# Designing a minibinder for a cyclin-like domain

The target was a cyclin-like domain-containing protein from Physcomitrium patens.

Target sequence: MVVPQRPNPQAGGETCAETCINVFFQKVLKLAAVRIRNLCERLQQSQQVVERVNRALHHALNHETGLFFNRHIDQIILCCVYGICKVSKVNVTFRDIIYHYRKQPQCKPYVFRNVLLDGSVVWRSGKAGQETGDIIRFYNEVFVPSTKSFLLQVGSSAGVAVPSSVGVPYERNQGEGDPLSW

Starting binder: MSKEEKELLLEIDNTIKQFLKVIKKVEEKHKKGDDDDDLTDEEIQKKLFKIFTIIMIIKEEIEEVKEEKKKQ

Computed backbone of the complex, before any changes:
Amino acid sequence: MVVPQRPNPQAGGETCAETCINVFFQKVLKLAAVRIRNLCERLQQSQQVVERVNRALHHALNHETGLFFNRHIDQIILCCVYGICKVSKVNVTFRDIIYHYRKQPQCKPYVFRNVLLDGSVVWRSGKAGQETGDIIRFYNEVFVPSTKSFLLQVGSSAGVAVPSSVGVPYERNQGEGDPLSW
Amino acid sequence: MSKEEKELLLEIDNTIKQFLKVIKKVEEKHKKGDDDDDLTDEEIQKKLFKIFTIIMIIKEEIEEVKEEKKKQ
């Protein structure tokens, strides 16, 4: 640039706003960590899995922040749990995850039944309504495309062989049903 | 909801209150025409709008915690 823009933001306004946003995200990550720990304990997952799920959520919040817009944080947590379990070669299904998630007090079924799908791509095409679907559709249509490269990176650091199904759409097991029935 | 979750949600509520105070001060500087006004930057405005959507969703959980405390 011919004349440098101010090298740093105004210390009072912009720096204070960035600081508040960062503190807000830190608190959200602490809340998520509690929920991840509780869910993973019910799923009988190791502390390593818990740590990897927290890393995935942290990455999503910092680098794929759009996943969180107009969505409940638990919707992202459930997808991170599944994705990390897949990477870790743990045979866990969305039905298993939701079975244990539902045992939490004040569980809200809309979390896995009614997830915003078109917040990033389709729903703003001048139409009034928003498109929603279940957590599996969200995972396949929105979450995987945004997080596949990161999930592969986590898998590589964890071991020699990363399952080829990492980043492949979730396919229901025979007789599993769907989130509307769970 | 666990006690730990409720306490964290109330901490988040305080953080949101501080954030809103900061935004109000930045808006007042903008009205006075101060040179270093964050709110005129289009990228910053887009980021603020997106962050507000997250805040609005988590405030719904916060209000539920507050309503539960009133009933007990």
């Amino acid at each position: 640039m011919v004349v440098p823009q101010r090298p740093n933001p105004q210390a009072g306004g912009e720096t204070c706003a960035e600081t508040c946003i960062n503190v807000f995200f830190q608190k959200v990550l602490k809340l998520a960590a509690v929920r991840i720990r509780n869910l993973c304990e019910r799923l009988q997952q190791s502390q390593q899995v818990v740590e990897r799920v927290n890393r995935a959520l942290h990455h999503a919040l910092n680098h794929e922040t759009g996943l969180f817009f107009n969505r409940h944080i638990d919707q992202i947590i459930l997808c991170c749990v599944y994705g990390i379990c897949k990477v870790s070669k743990v045979n866990v299904t969305f039905r298993d995850i939701i079975y244990h998630y539902r045992k939490q007090p004040q569980c809200k079924p809309y979390v896995f039944r009614n997830v915003l799908l078109d917040g990033s791509v389709v729903w703003r095409s001048g139409k009034a309504g928003q498109e929603t679907g279940d957590i599996i559709r969200f995972y396949n249509e929105v979450f995987v495309p945004s997080t596949k490269s990161f999930l592969l990176q986590v898998g590589s650091s964890a071991g020699v062989a990363v399952p080829s199904s990492v980043g492949v759409p979730y396919e229901r097991n025979q007789g599993e049903g769907d989130p509307l029935s769970w | 909801m666990s006690k730990e979750e409720k306490e964290l949600l109330l901490e988040i509520d305080n953080t949101i209150k501080q954030f809103l105070k900061v935004i109000k001060k930045v808006e007042e500087k903008h009205k006075k025409g101060d040179d270093d006004d964050d709110l005129t930057d289009e990228e910053i405005q887009k980021k603020l709008f997106k962050i507000f959507t997250i805040i609005m969703i988590i405030k719904e959980e916060i209000e539920e915690v507050k309503e539960e405390k009133k009933k007990q």

Every structure and binding outcome here was a computed prediction, and none was measured in an experiment.

## The hydrophobic face and its charged rim

The first candidate carried I12A+K50R and was predicted to weaken binding. On the binder's first helix, I12 had nestled among target F24, K27, V28 and L31, whereas alanine reached only F24, probably leaving that hydrophobic patch underfilled. On the second helix, K50R exchanged contact with target F69 for contact with T65 and a hydrogen bond to N62. The starting design remained the incumbent, the best so far.

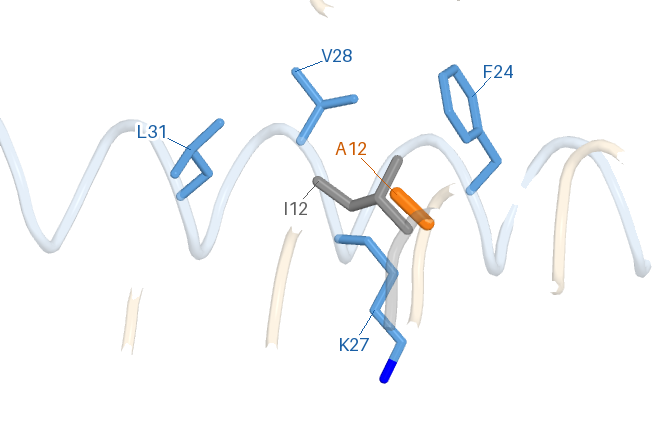
I12A beside target F24, K27, V28 and L31, with the old side chain gray, the new one orange and target residues blue. The close-ups each come from a single predicted structure, whose polar contacts are dashed; the discussion ignores those that don't recur across predictions.

Next came F19Y+E61V, expected to be a much weaker binder. Binder F19 had rested against target C20 and I21, while E61, on the second helix, had formed a salt bridge with target R35. The candidate could not be placed reliably on the target. A hydroxyl in a greasy site or the missing charge might have been responsible.

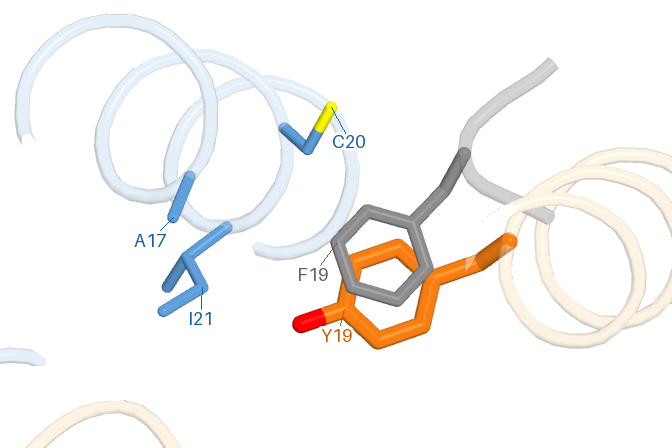
F19Y near target A17, C20 and I21.

I16T+V22R, both on the first helix, was predicted to be very harmful. Binder I16 had leaned on target F24, which threonine only grazed. V22 had fitted against target C16, A17 and C20; arginine hydrogen-bonded to the C16 backbone but lost A17. Both sites seemed to suit nonpolar side chains better.

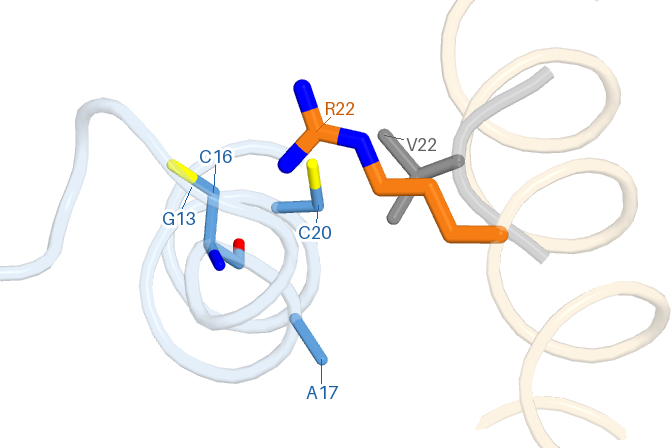
V22R with target G13, C16, A17 and C20.

With E4M+I16L, the prediction was weaker binding. Near the binder's N-terminus, methionine gave up E4's salt bridge to target R37 and most of its contact with V34. Binder positions 16 and 55 both lost steady contact with target F24. Leucine is about as hydrophobic as isoleucine, so shape may have mattered at 16.

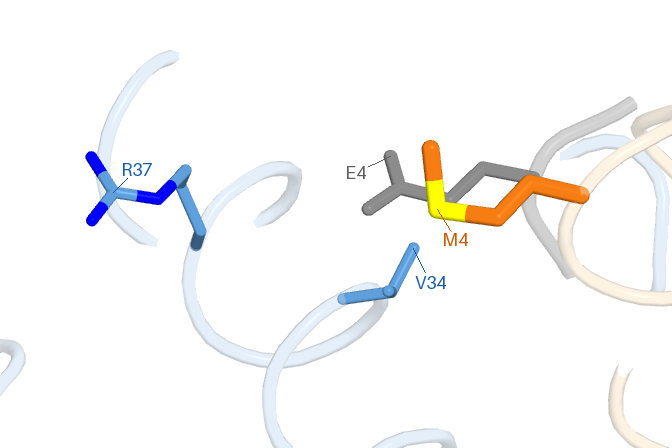
E4M beside target V34 and R37.

The pair L9K+E11Q was predicted to weaken binding sharply. On the first helix, L9 had touched target L31, and E11 had paired with target K27. No dependable binding mode emerged. Adding a positive charge while removing a negative one plausibly clashed with a target helix rich in lysine and arginine.

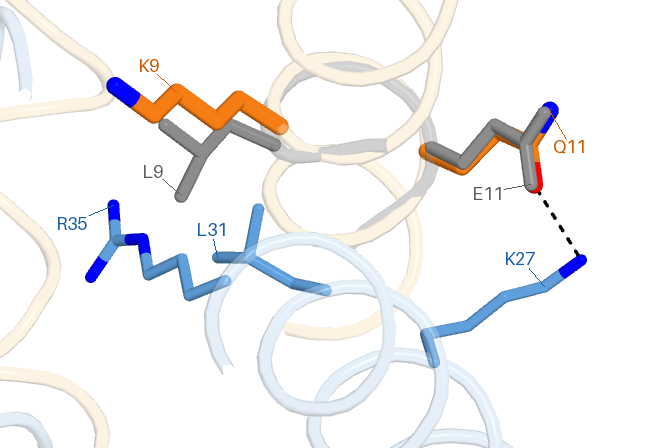
L9K+E11Q with target K27, L31 and R35.

E5Y+E61P was expected to make a far weaker binder. Both original glutamates had formed salt bridges with target R35, and E5 had also lain against target L31. The new complex was too uncertain to interpret, but both charges were gone, and proline could have distorted the second helix.

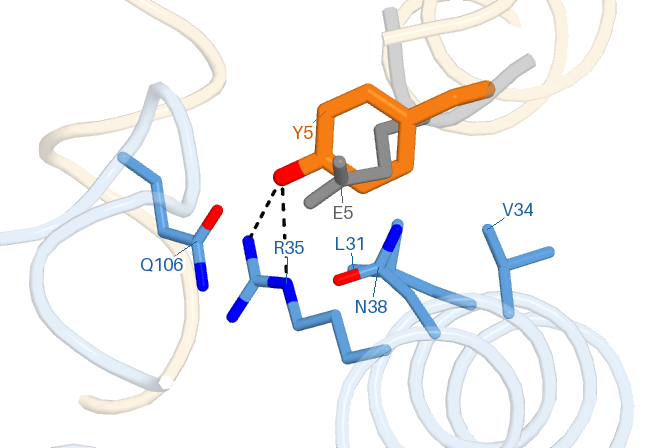
E5Y among target L31, V34, R35, N38 and Q106.

For E11K+I23L, the predicted harm was large. Lysine put a like charge where binder E11 had attracted target K27, whereas I23, farther along the first helix, had lacked a consistent partner. With no trustworthy placement to inspect, the charge reversal was the likelier suspect.

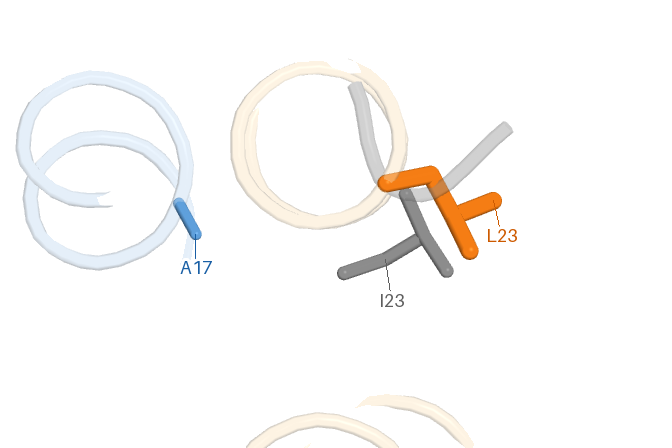
I23L near target A17, with the variant overlaid on the incumbent's pose.

The candidate D36S+E61N was predicted to bind much more weakly. D36, in the binder's connecting loop, had made no lasting target contact. Asparagine at 61 stayed polar but dropped the charge that had paired with target R35. The binder's position became uncertain, hinting that polarity alone was insufficient there.

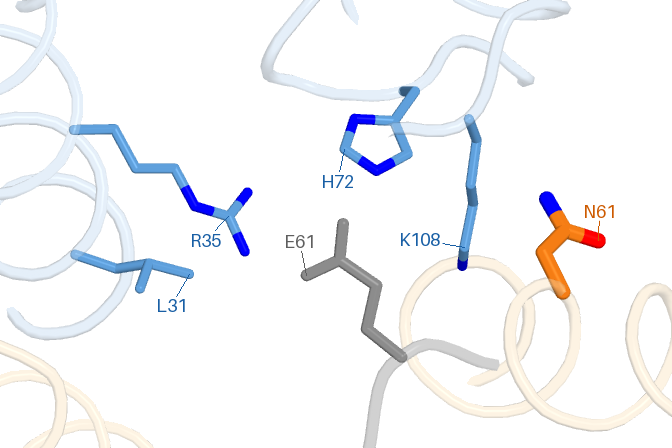
E61N overlaid on the incumbent's pose, with target L31, R35, H72 and K108.

## The surface around target C20, F24 and F69

V26T+I54R was predicted to be severely harmful. Binder position 26 had no regular target contact before or after. I54, on the second helix, had sat among target F24, F68 and F69; arginine kept only F69 of these and met N70, with a hydrogen bond between their backbones. The binder shifted, perhaps because burying a charge among aromatic rings was costly.

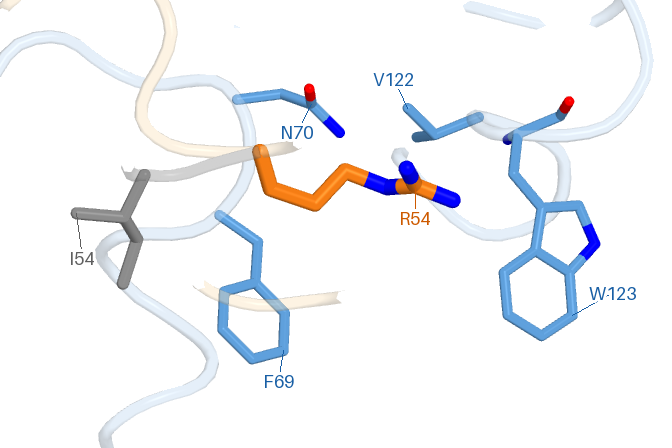
I54R with target F69, N70, V122 and W123, the old binder overlaid on the new pose.

V22S+I55V was expected to weaken binding greatly. Serine merely brushed target A17, where valine had covered C16, A17 and C20. The shortened binder residue 55 still reached target F24, so the lost hydrophobic cover at 22 seemed the more plausible cause, although binder I12 also slipped off target L31.

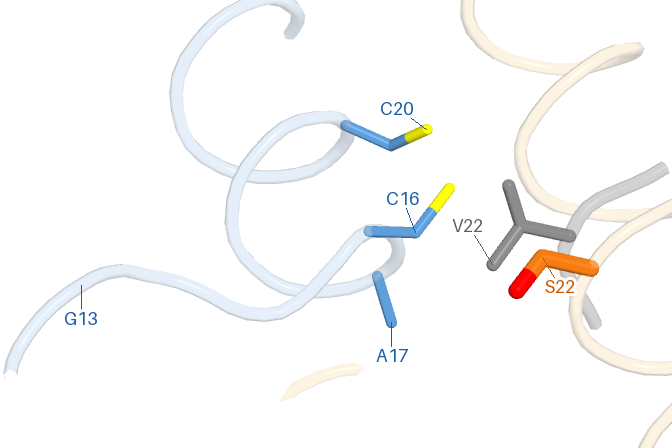
V22S beside target G13, C16, A17 and C20.

## Target R35, the nearby loops and the aromatic core

E5Q+T15A, on the first helix, was predicted to strengthen binding. Glutamine kept contact with target L31 and replaced the salt bridge to R35 with hydrogen bonds to R35 and Q106. Alanine let go of target V23 but retained F24. Elsewhere, binder M1 gained a backbone hydrogen bond with target P105, and binder I54 reached target F25.

An amide can both donate and accept hydrogen bonds, which may have helped engage the target's loop, though neither mutation was tested alone. This candidate became the incumbent.

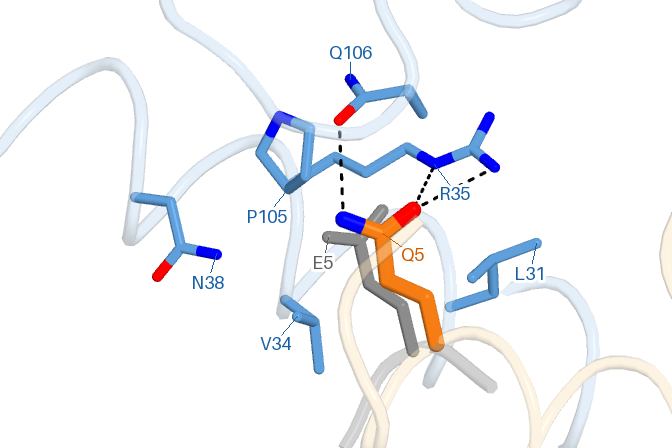
E5Q among target L31, R35, P105 and Q106.

On that background, T53I+I54V was predicted to be harmless, leaving binding about the same. In the incumbent's second helix, T53 had touched target T65 and F69, and isoleucine added F68. Valine at 54 relinquished that same F68 while keeping target F24, F25, V28 and L61. The gain and loss may have cancelled, and neither mutation was kept.

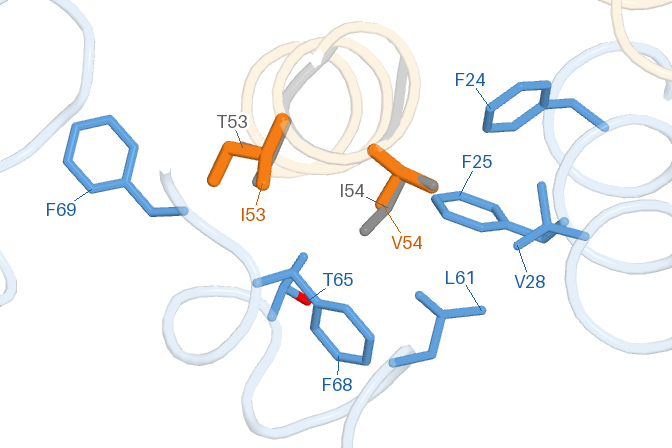
T53I+I54V with target F24, F25, V28, L61, T65, F68 and F69.

F19M+E61D was expected to give a stronger binder. Methionine preserved the contacts with target C20 and I21 and added F24, perhaps because a flexible chain could settle where a rigid ring could not. Aspartate kept the salt bridge to target R35 and gained another to K108, along with a hydrogen bond to H72. The shorter acid appeared well placed between the basic residues. Either mutation could have driven the gain, and both were carried into the new incumbent.

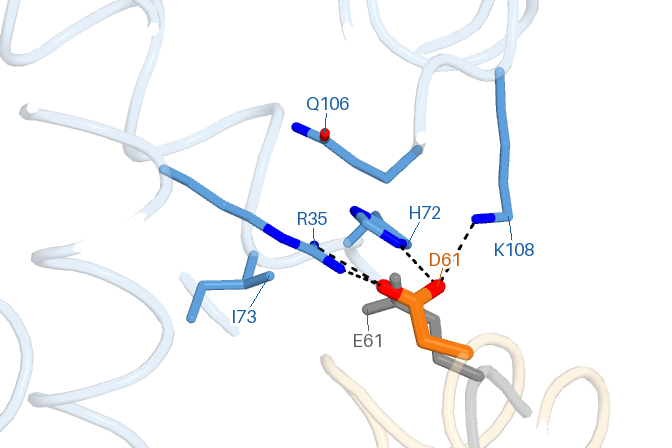
E61D among target R35, H72, I73, Q106 and K108.

K50Y+E64P, on the second helix, was predicted to weaken binding substantially. Binder K50 had stretched along target F25, L61 and T65, but tyrosine retained only T65. Proline removed E64's salt bridge to target K108 and may have disrupted the helix. The contacts of binder M1 with target P105 and binder Q5 with target Q106 also suffered.

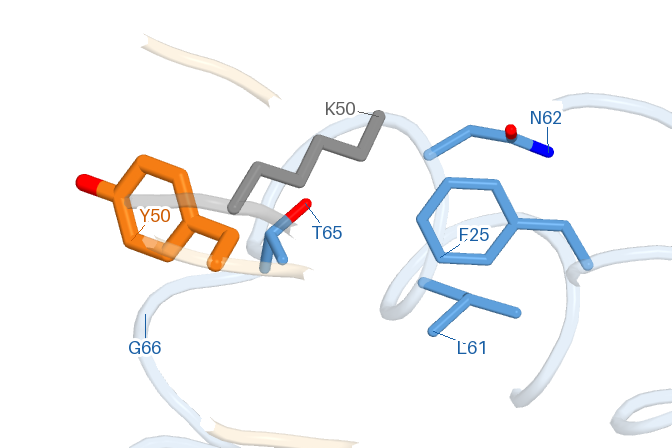
K50Y near target F25, L61, N62, T65 and G66.

M19F+K47M was predicted to be harmful. Restoring phenylalanine cost binder position 19 its contact with target F24, while position 47, previously without a steady partner, reached target A17 and I21. Binder M1 lost its hydrogen bond to target P105, and binder Q5 and K50 no longer rested on target Q106 and L61, respectively. The added hydrophobic contact apparently did not repay these losses, and the incumbent stayed.

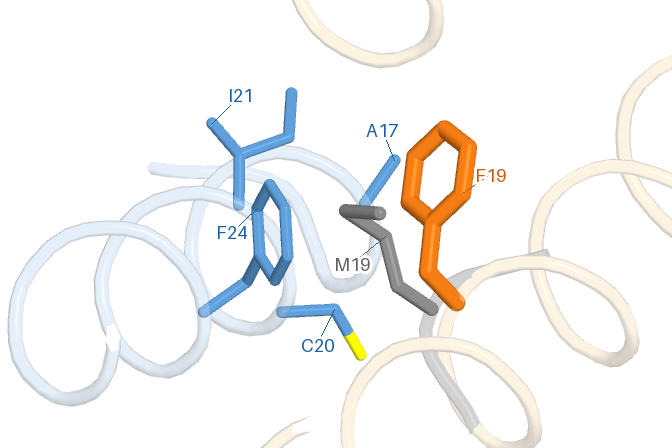
M19F beside target A17, C20, I21 and F24.

## The whole interface

The best design overall carried E5Q+T15A+F19M+E61D and was expected to be a far stronger binder than the start, with a confidently predicted interface.

Final binder: MSKEQKELLLEIDNAIKQMLKVIKKVEEKHKKGDDDDDLTDEEIQKKLFKIFTIIMIIKEDIEEVKEEKKKQ

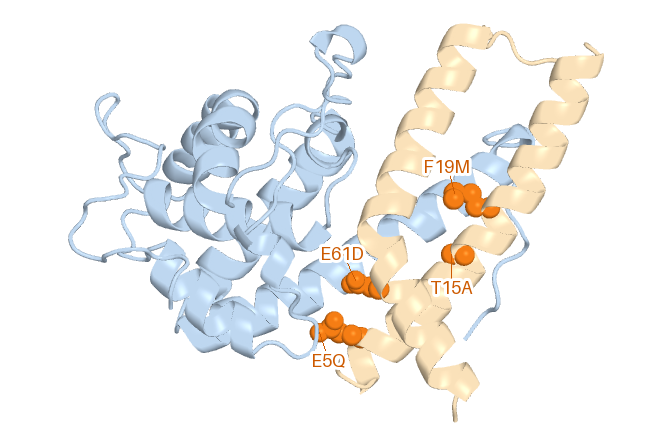
The final complex, with the target pale blue, the binder pale orange and the side chains changed by E5Q+T15A+F19M+E61D as orange spheres.

Because mutations came in pairs, the preferences of single positions remained inferences. The predictions favored a hydrophobic center around target F24, supplied by binder I12, A15, I16, M19, I54 and I55, with a compact nonpolar V22 against target C16, A17 and C20. Flexible methionine appeared preferable to an aromatic ring at binder position 19, and valine was tolerated at 54 alongside isoleucine at 53.

Around that center, the predictions favored acids at binder positions 4, 11, 61 and 64, facing target R37, K27, R35 and K108, with aspartate at 61 reaching both of the last two. They also favored a hydrogen-bonding glutamine at binder position 5, between target R35 and Q106, and retaining lysine at 50. The changes to avoid, by these predictions, were shrinking binder I12, putting polar or charged groups on the hydrophobic face, neutralizing or reversing the acids at 11 and 61, and placing proline in the second helix.